# Substitutions in an antibody Fv against the ribonuclease P protein

The target was the protein component of bacterial ribonuclease P: MPAGREGASVFLPDSLRQFRLPRKCLLKKNQDFVTVYRHGRRVHGAGFSIIFLENGRECSRIGISISRKIKGAVVRNRIKRIFRESFRLQRDTYPRGADIVISVRPGFSVDSPARISKAVERVLKEESG

The starting Fv, numbered sequentially along its heavy (HC) and light (LC) chains, was: VH: QVQLQESGPGLVKPSETLSLTCTVSGFSVDSYANHWVRQAPGKGLEWLGVIVEEDLTNYNTPFTSRLTISVDTSKNQFSLKLSSVTAADTAVYYCAREDDLAFDHWGQGTLVTVSS VL: EIVLTQSPDFQSVTPKEKVTITCRASQSVGSYLHWYQQKPDQSPKLLIKHASTLASGIPSRFSGSGSGTDFTLTINSLEAEDAATYYCQQDSGTELTFGQGTKLEIK

The predicted pose of the binder on its target:
């Protein structure tokens, strides 16, 4: 197994390959974040918001925007990993065919992908109700 | 009451950087998307760009290499810098707030002349 | 880039007449089309948002219609104070554009 592979086994079974997070499913361009912020639907959780906009693509794309008031590269990278891991493993919880921005604010305290997946599910269920 | 006010030098030399500040009141600058728009004398409106958060900006394509829009939440301001100006950049510059995708409030505008 | 083309560029009109200004987009903008009024030496003022919704404080003689590529601003009974330049603006994508403007003068 190559050293340095992030979050995915090289030999994942075919039934689990849908849980990979390819680079094409990451929202990277600044202008795409701005478009989602301006045109997207918003839902709010504790210390974070989910903004999403239909994209017309095969897959949803996720981007994480962290308040500059949250200091430290280690903390900021951990928050990114938690949400990316949640999206990778719990894809059906997130909006389908959408560009998704997670806006993280001071007061965010969730410490695992499983807990954030539950928080995301609750927030999105309230939007549909 | 919502207000936006442009400020900055009215005269800028060619090749230098045009720098303007929009001071807002009646709302928090980080609660709305905010825009810069300009109008050359006798011409139409030209959208320059938008800022939605400190590092989240989008610029009109011709300006991508010369334009920087920034925000200072502690002063309730957002700013414009346009580098390498020429006479073609002479215009009235407006700041505007976006609400529900439309520009519902505008500053009074400030004329910037690029001249030797 | 989405180009907005207004017609006419200029119109001299008599008070009390109905005035129609058109805006055509080079590709569909849905209903993401807004109208602004600009009087001489003043800032633009929002008139209509989302093709047909009257902005706060705008007289009911103004109305907007259309969707997709073809849009119309109507002034049902022109008043002298309506002498201004009118702009359409779209924001259906990542970049915003304005029409070239339509100047109305009073005869």
């Amino acid at each position: 197994m190559p050293a340095g592979r992030e979050g995915a086994s090289v030999f994942l079974p075919d039934s689990l390959r849908q849980f990979r997070l390819p680079r094409k499913c990451l929202l990277k361009k600044n202008q795409d974040f701005v478009t989602v912020y301006r045109h997207g639907r918003r839902v709010h959780g504790a210390g974070f918001s989910i903004i999403f906009l239909e994209n017309g693509r095969e897959c949803s794309r996720i981007g994480i925007s962290i308040s500059r008031k949250i200091k430290g590269a280690v903390v900021r990278n951990r928050i990114k990993r938690i949400f990316r891991e949640s999206f990778r493993l719990q894809r059906d919880t997130y909006p389908r065919g959408a560009d998704i921005v997670i806006s993280v604010r001071p007061g965010f305290s969730v410490d695992s992908p499983a807990r954030i997946s539950k928080a995301v599910e609750r927030v999105l269920k309230e939007e549909s109700g | 009451q919502v207000q936006l006010q442009e400020s900055g030098p009215g005269l800028v030399k060619p090749s230098e950087t045009l720098s303007l500040t929009c001071t807002v009141s009646g709302f928090s600058v980080d609660s709305y998307a905010n825009h810069w728009v300009r109008q050359a004398p006798g011409k139409g409106l030209e959208w320059l760009g938008v800022i939605v958060e400190e590092d989240l900006t989008n610029y009109n394509t011709p300006f991508t290499s010369r334009l920087t829009i920034s925000v200072d939440t502690s002063k309730n301001q957002f700013s414009l810098k346009l580098s390498s100006v020429t006479a073609a950049d002479t215009a009235v510059y407006y700041c505007a707030r976006e609400d529900d995708l439309a520009f519902d409030h505008w500053g009074q505008g400030t004329l910037v002349t690029v001249s030797s | 880039e989405i180009v907005l083309t207004q017609s006419p560029d200029f119109q001299s009109v008599t008070p009390k007449e109905k005035v129609t200004i058109t805006c055509r987009a080079s590709q569909s903008v849905g209903s993401y089309l807004h109208w602004y009024q600009q009087k001489p030496d003043q800032s633009p003022k929002l008139l209509i948002k989302h093709a047909s919704t009257l902005a706060s404080g705008i007289p009911s003689r103004f109305s907007g219609s259309g969707s997709g590529t073809d849009f119309t601003l109507t002034i049902n009974s022109l008043e002298a104070e309506d002498a201004a330049t009118y702009y359409c603006q779209q924001d259906s994508g990542t970049e915003l554009t304005f029409g070239q403007g339509t100047k109305l003068e009073i005869k």

All structures and outcomes here were computed, and none was measured.

1. HC L56V was a likely setback for predicted binding. In the starting design, which served as the template, this CDR-H2 leucine lay against the rings of F33 and Y37 on a target helix. The valine variant could not be placed reliably. Valine is shorter and branches closer to the backbone, so it may have fallen short of those rings.

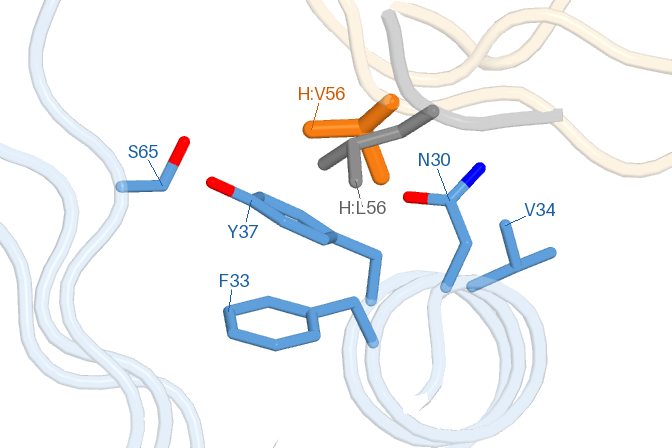
HC L56V near target N30, F33, V34, Y37 and S65, with the old side chain gray, the new one orange and target residues blue. Dashes in these pictures mark polar contacts in a single prediction; the description keeps to bonds found in a majority of the models.

2. Relative to the template, HC T57I/LC D91I made the predicted interaction far weaker. HC T57 had made a backbone hydrogen bond to target N30, and LC D91, in CDR-L3, a salt bridge to target R38. No trustworthy complex emerged. Taking a counter-charge from the arginine was a plausible cause, but neither substitution was tested alone.

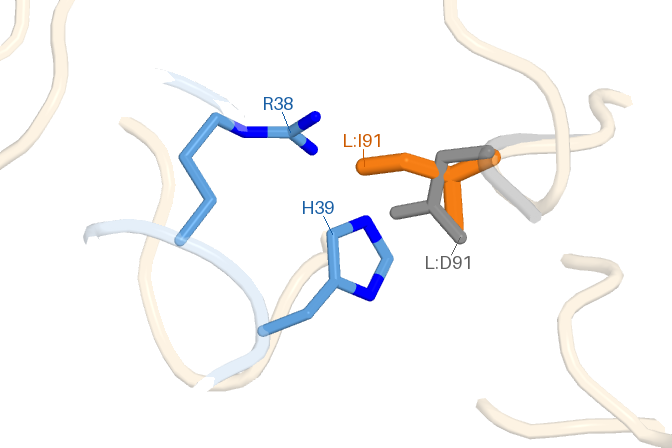
LC D91I laid onto the earlier design's pose, with target R38 and H39.

3. Modelled binding under HC L101F was impaired. The CDR-H3 leucine had rested against target H39, and the position of its replacement was uncertain. Both side chains are hydrophobic, which suggested a problem of size or shape, with a rigid ring fitting less well than leucine.

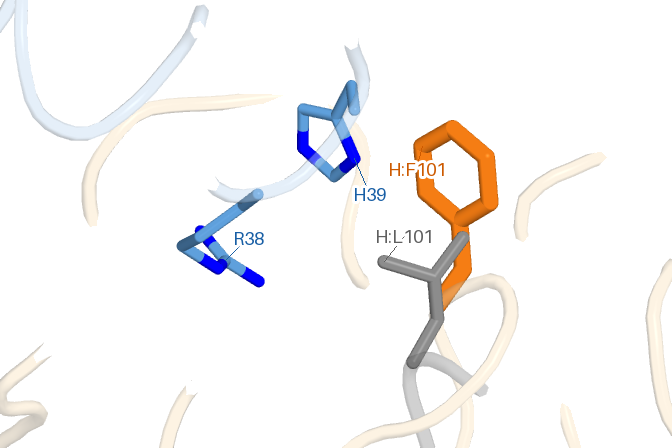
HC L101F beside target R38 and H39.

4. The HC T57S/N58S mutant looked like an improvement in the prediction, and it became the template. In CDR-H2, S57 gave up the backbone hydrogen bond to target N30 and only grazed N30 and V34. S58 kept the asparagine's contact with target V34 and added Q31. Elsewhere, HC L101 gained contact with target R38, and LC Y32 with target H39. Smaller side chains may have let the helix settle closer, though the credit belonged to the pair.

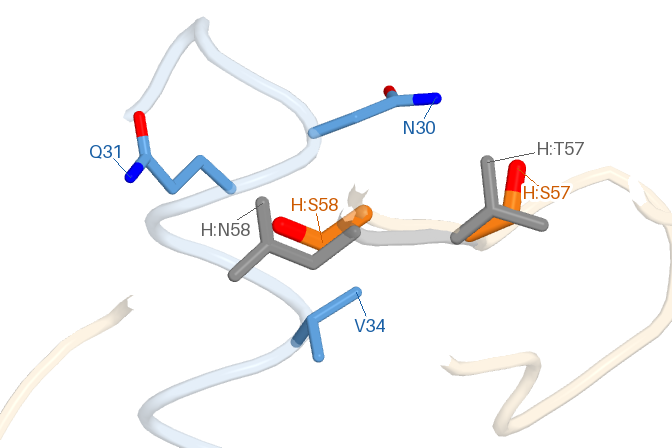
HC T57S/N58S with target N30, Q31 and V34.

5. With HC E98M, the predicted affinity fell sharply. This CDR-H3 glutamate had both lain against target R38 and formed a salt bridge with it. The variant had no dependable binding mode. Methionine offers a flexible chain of similar length without the charge, so the carboxylate was probably what mattered.

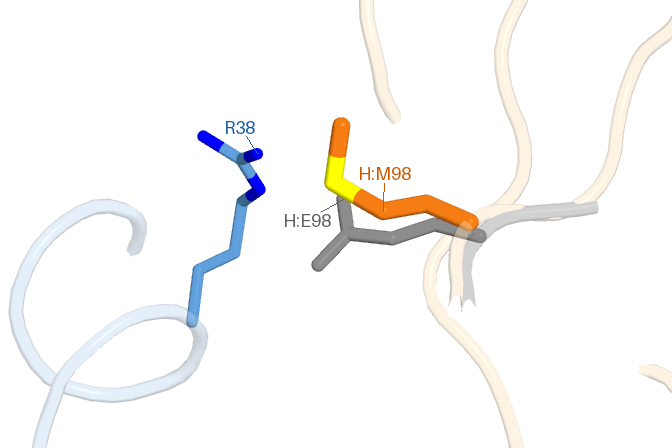
HC E98M laid onto the earlier design's pose, with target R38.

6. With HC S57D/L101F, computed binding came out far weaker than for the template. HC S57 had only brushed target N30 and V34, while HC L101 had sat against target R38 and H39. The new contacts could not be assigned. Phenylalanine had already been unfavorable alone in round 3, and the aspartate may have added a cost by bringing an unpaired charge near the helix.

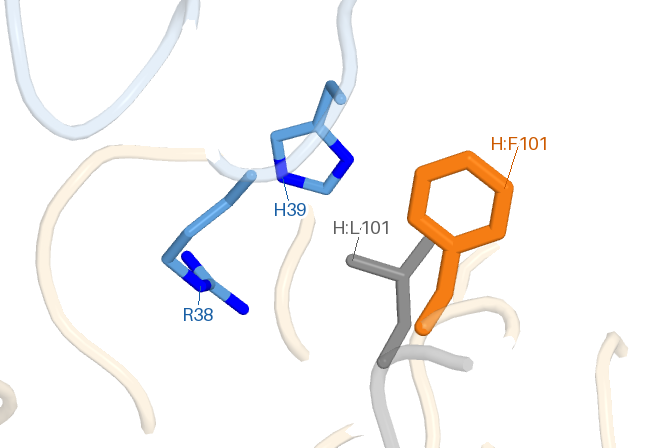
HC L101F with target R38 and H39.

7. HC S58I/LC L96W was likely a major setback for modelled binding. HC S58 had fitted against target Q31 and V34, and LC L96, in CDR-L3, had been at the fringe of target R38. The variant found no convincing orientation. Both substitutions added hydrophobic bulk, so crowding at either site could have been responsible.

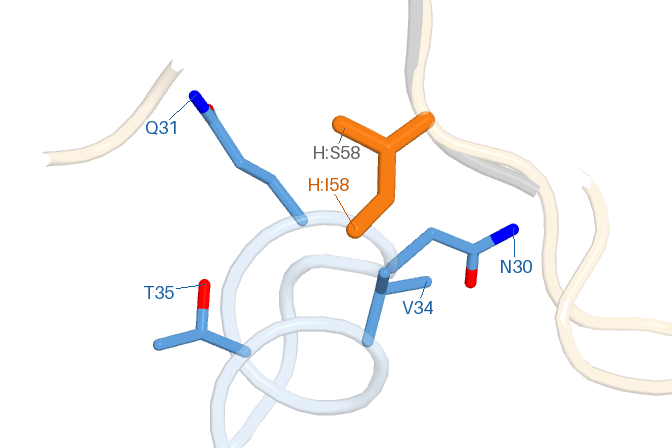
HC S58I laid onto the earlier design's pose, with target N30, Q31, V34 and T35.

8. Relative to the template, HC E54A/LC L96I made the predicted interaction stronger, and both substitutions were carried forward. In the template, HC E54 had leaned on target R68 and formed a salt bridge with it, whereas the alanine met target Y37. LC I96, like the leucine, only skimmed target R38. Meanwhile HC A33 gained contact with target R38, and HC E53 formed a salt bridge to R42 on a target strand. A modest repositioning may have more than repaid the lost ion pair, although neither substitution was isolated.

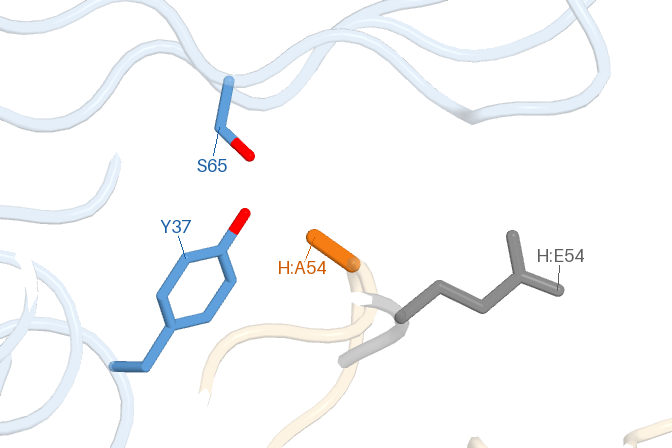
HC E54A with target Y37 and S65, the old binder laid onto the new pose.

9. Predicted binding under HC L101W/LC G93Q was severely impaired. The tryptophan kept the leucine's contact with target H39 but lost R38, and the glutamine, like the glycine, hardly reached either. LC T94 gained a hydrogen bond to target Q31, but HC A33 and V52 came away from target R38, and HC S58 from Q31. The large indole may have disturbed the fit around the arginine, consistent with round 3, though losing the glycine could also have contributed.

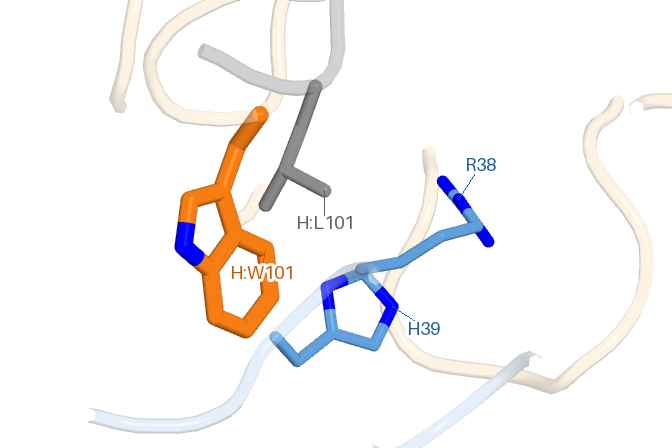
HC L101W beside target R38 and H39.

10. Frankly, the HC L101F/LC T94E mutant looked like a large step backward in the prediction. HC L101 had covered target R38 and H39, while LC T94 had been marginally in touch with target Q31 and T35. The resulting complex was too uncertain to interpret. The aromatic ring was again a suspect, and the glutamate's share remained unknown.

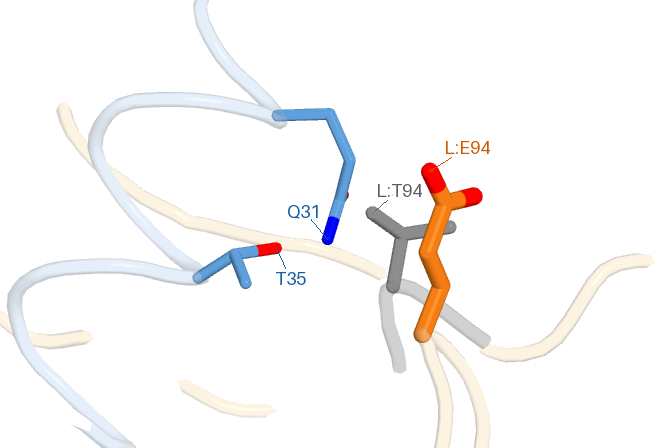
LC T94E with target Q31 and T35.

11. With HC D55Y/LC G93V, the expected affinity fell steeply. HC D55 had formed a salt bridge to R68 in a target loop. The tyrosine still lay along R68 and added a hydrogen bond to target S65, but the charge pairing was gone. LC V93 grazed target R38 and no longer H39, while HC A33 lost target R38 and HC V52 lost target V34. The new hydrogen bond apparently could not cover these losses, which could not be apportioned between the substitutions.

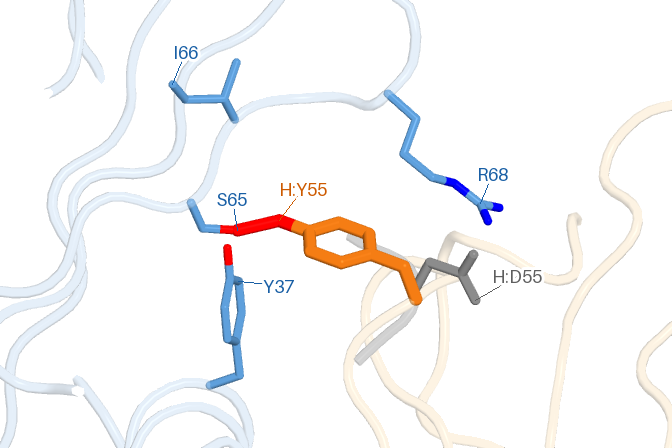
HC D55Y with target Y37, S65, I66 and R68.

12. With HC S58D/E98M, modelled binding came out far weaker than for the template. The serine had contacted target Q31 and V34, and the glutamate had paired with target R38. No reliable structure was obtained. Since E98M had been very damaging alone in round 5, this result said little about aspartate at HC 58.

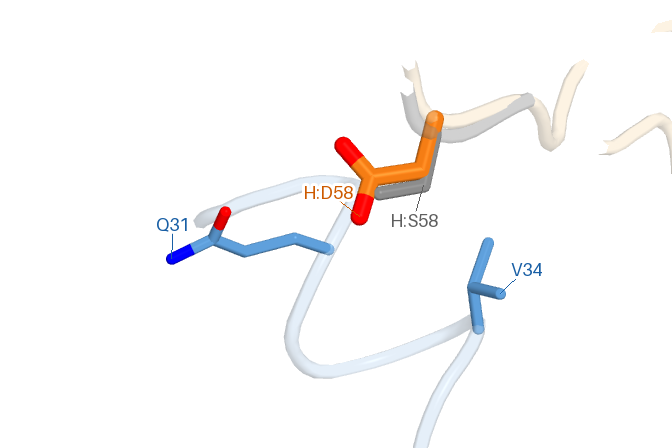
HC S58D laid onto the earlier design's pose, with target Q31 and V34.

13. HC V52I/S58T was a likely setback for computed binding. HC I52 retained the valine's contacts with target V34, Y37 and R38, and HC T58 retained the serine's with target Q31 and V34. However, HC L56 lost its hold on target Y37. Each substitution added just one carbon, which suggested that CDR-H2 had little room to spare against the helix.

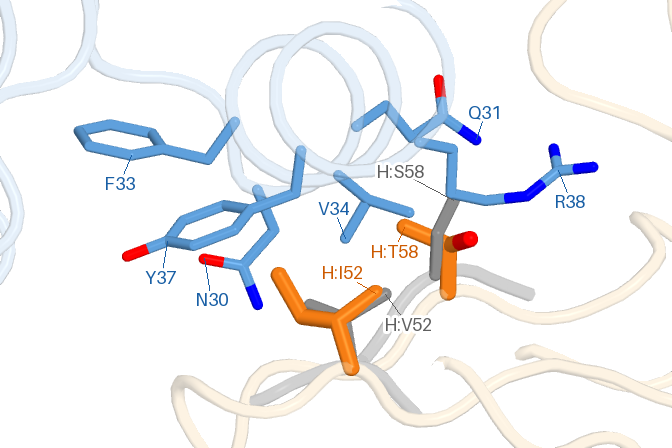
HC V52I/S58T with target N30, Q31, F33, V34, Y37 and R38.

14. Relative to the template, HC A33P made the predicted interaction neither stronger nor weaker. Proline at this CDR-H1 position rested against target R38 as alanine had, and the other contacts were unchanged. Either compact, nonpolar side chain seemed adequate, and the template kept its alanine.

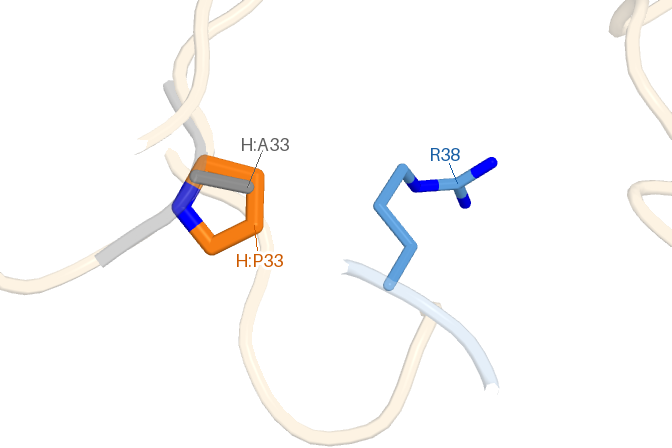
HC A33P beside target R38.

15. Modelled binding under HC E98Y/LC T94L was badly impaired. HC E98 had supplied a salt bridge to target R38, whereas LC T94 had scarcely met target Q31 and T35. The variant could not be positioned with confidence. Tyrosine, like methionine, lacks the negative charge, so that loss was the likelier explanation, though the leucine was not tested separately.

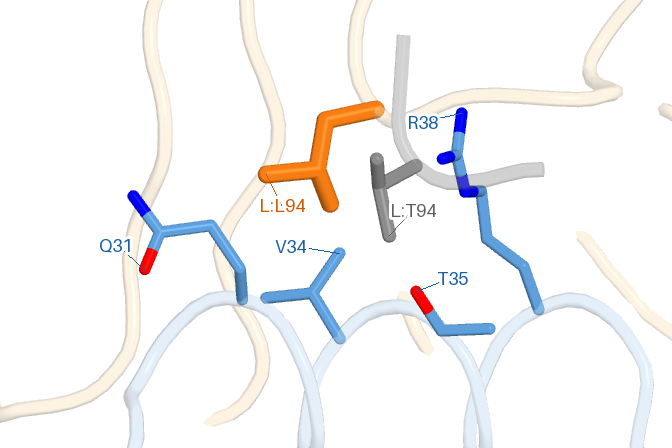
LC T94L with target Q31, V34, T35 and R38.

16. The LC Y32P mutant looked like an improvement in the prediction, and it became the template. The CDR-L1 tyrosine had lain against target H39, which the proline only brushed. In exchange, LC D91 gained a hydrogen bond to H39, and LC G93 a backbone hydrogen bond to target T35. HC E98 fitted less closely against target R38 but kept its salt bridge. Removing the bulky ring, or reshaping the loop with proline, may have let CDR-L3 approach the helix.

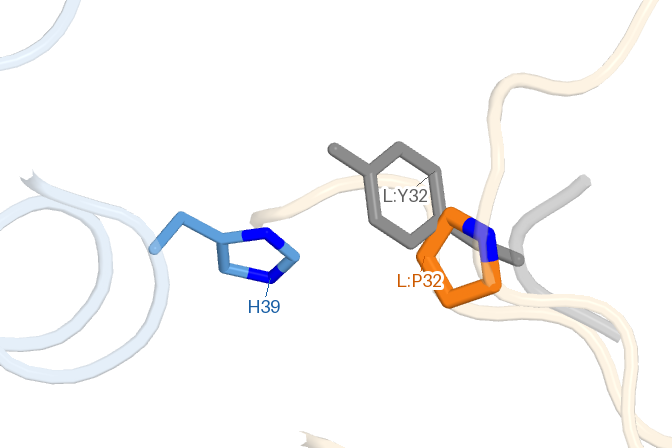
LC Y32P beside target H39.

The best design came from round 16 and carried HC E54A/T57S/N58S and LC Y32P/L96I. It was predicted to bind far better than the starting Fv, with a confidently modelled interface.

Its sequence was: VH: QVQLQESGPGLVKPSETLSLTCTVSGFSVDSYANHWVRQAPGKGLEWLGVIVEADLSSYNTPFTSRLTISVDTSKNQFSLKLSSVTAADTAVYYCAREDDLAFDHWGQGTLVTVSS VL: EIVLTQSPDFQSVTPKEKVTITCRASQSVGSPLHWYQQKPDQSPKLLIKHASTLASGIPSRFSGSGSGTDFTLTINSLEAEDAATYYCQQDSGTEITFGQGTKLEIK

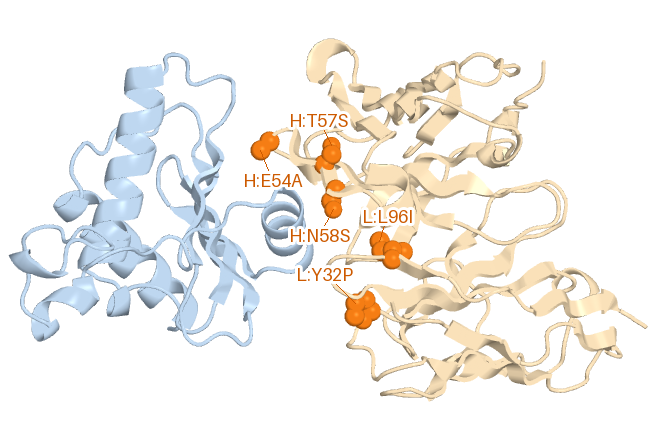
The whole final complex, with the target pale blue, the binder pale orange and the side chains that differ from the start as orange spheres.

The predictions favored a binder built around the target's helical stretch from N30 to H39, and above all around R38. In the final model, that arginine paired with HC E98 and LC D91 and was flanked by the aliphatic HC V50, V52 and L101. The case for an acidic side chain was clearest at HC 98, where it was replaced alone. HC V52 and L56 covered the hydrophobic patch of target F33, V34 and Y37, with the small HC S58 also against V34. Beyond the helix, the acidic HC E53 and D55 paired with target R42 and R68, respectively.

Around this core, the predictions favored compact residues: serines at HC 57 and 58, alanine at HC 54 (introduced together with LC I96), and proline at LC 32, which came with hydrogen bonds from CDR-L3 to target T35 and H39. HC 33 accepted alanine or proline. They disfavored removing the acids around target R38, shortening HC L56 and placing an aromatic ring at HC 101. On the weaker evidence of paired substitutions, they also disfavored replacing HC D55 or adding bulk at HC 52 and 58 or LC 93, 94 and 96. Giving up a peripheral contact could be worthwhile when the charge pairs at target R38 survived and new contacts formed elsewhere.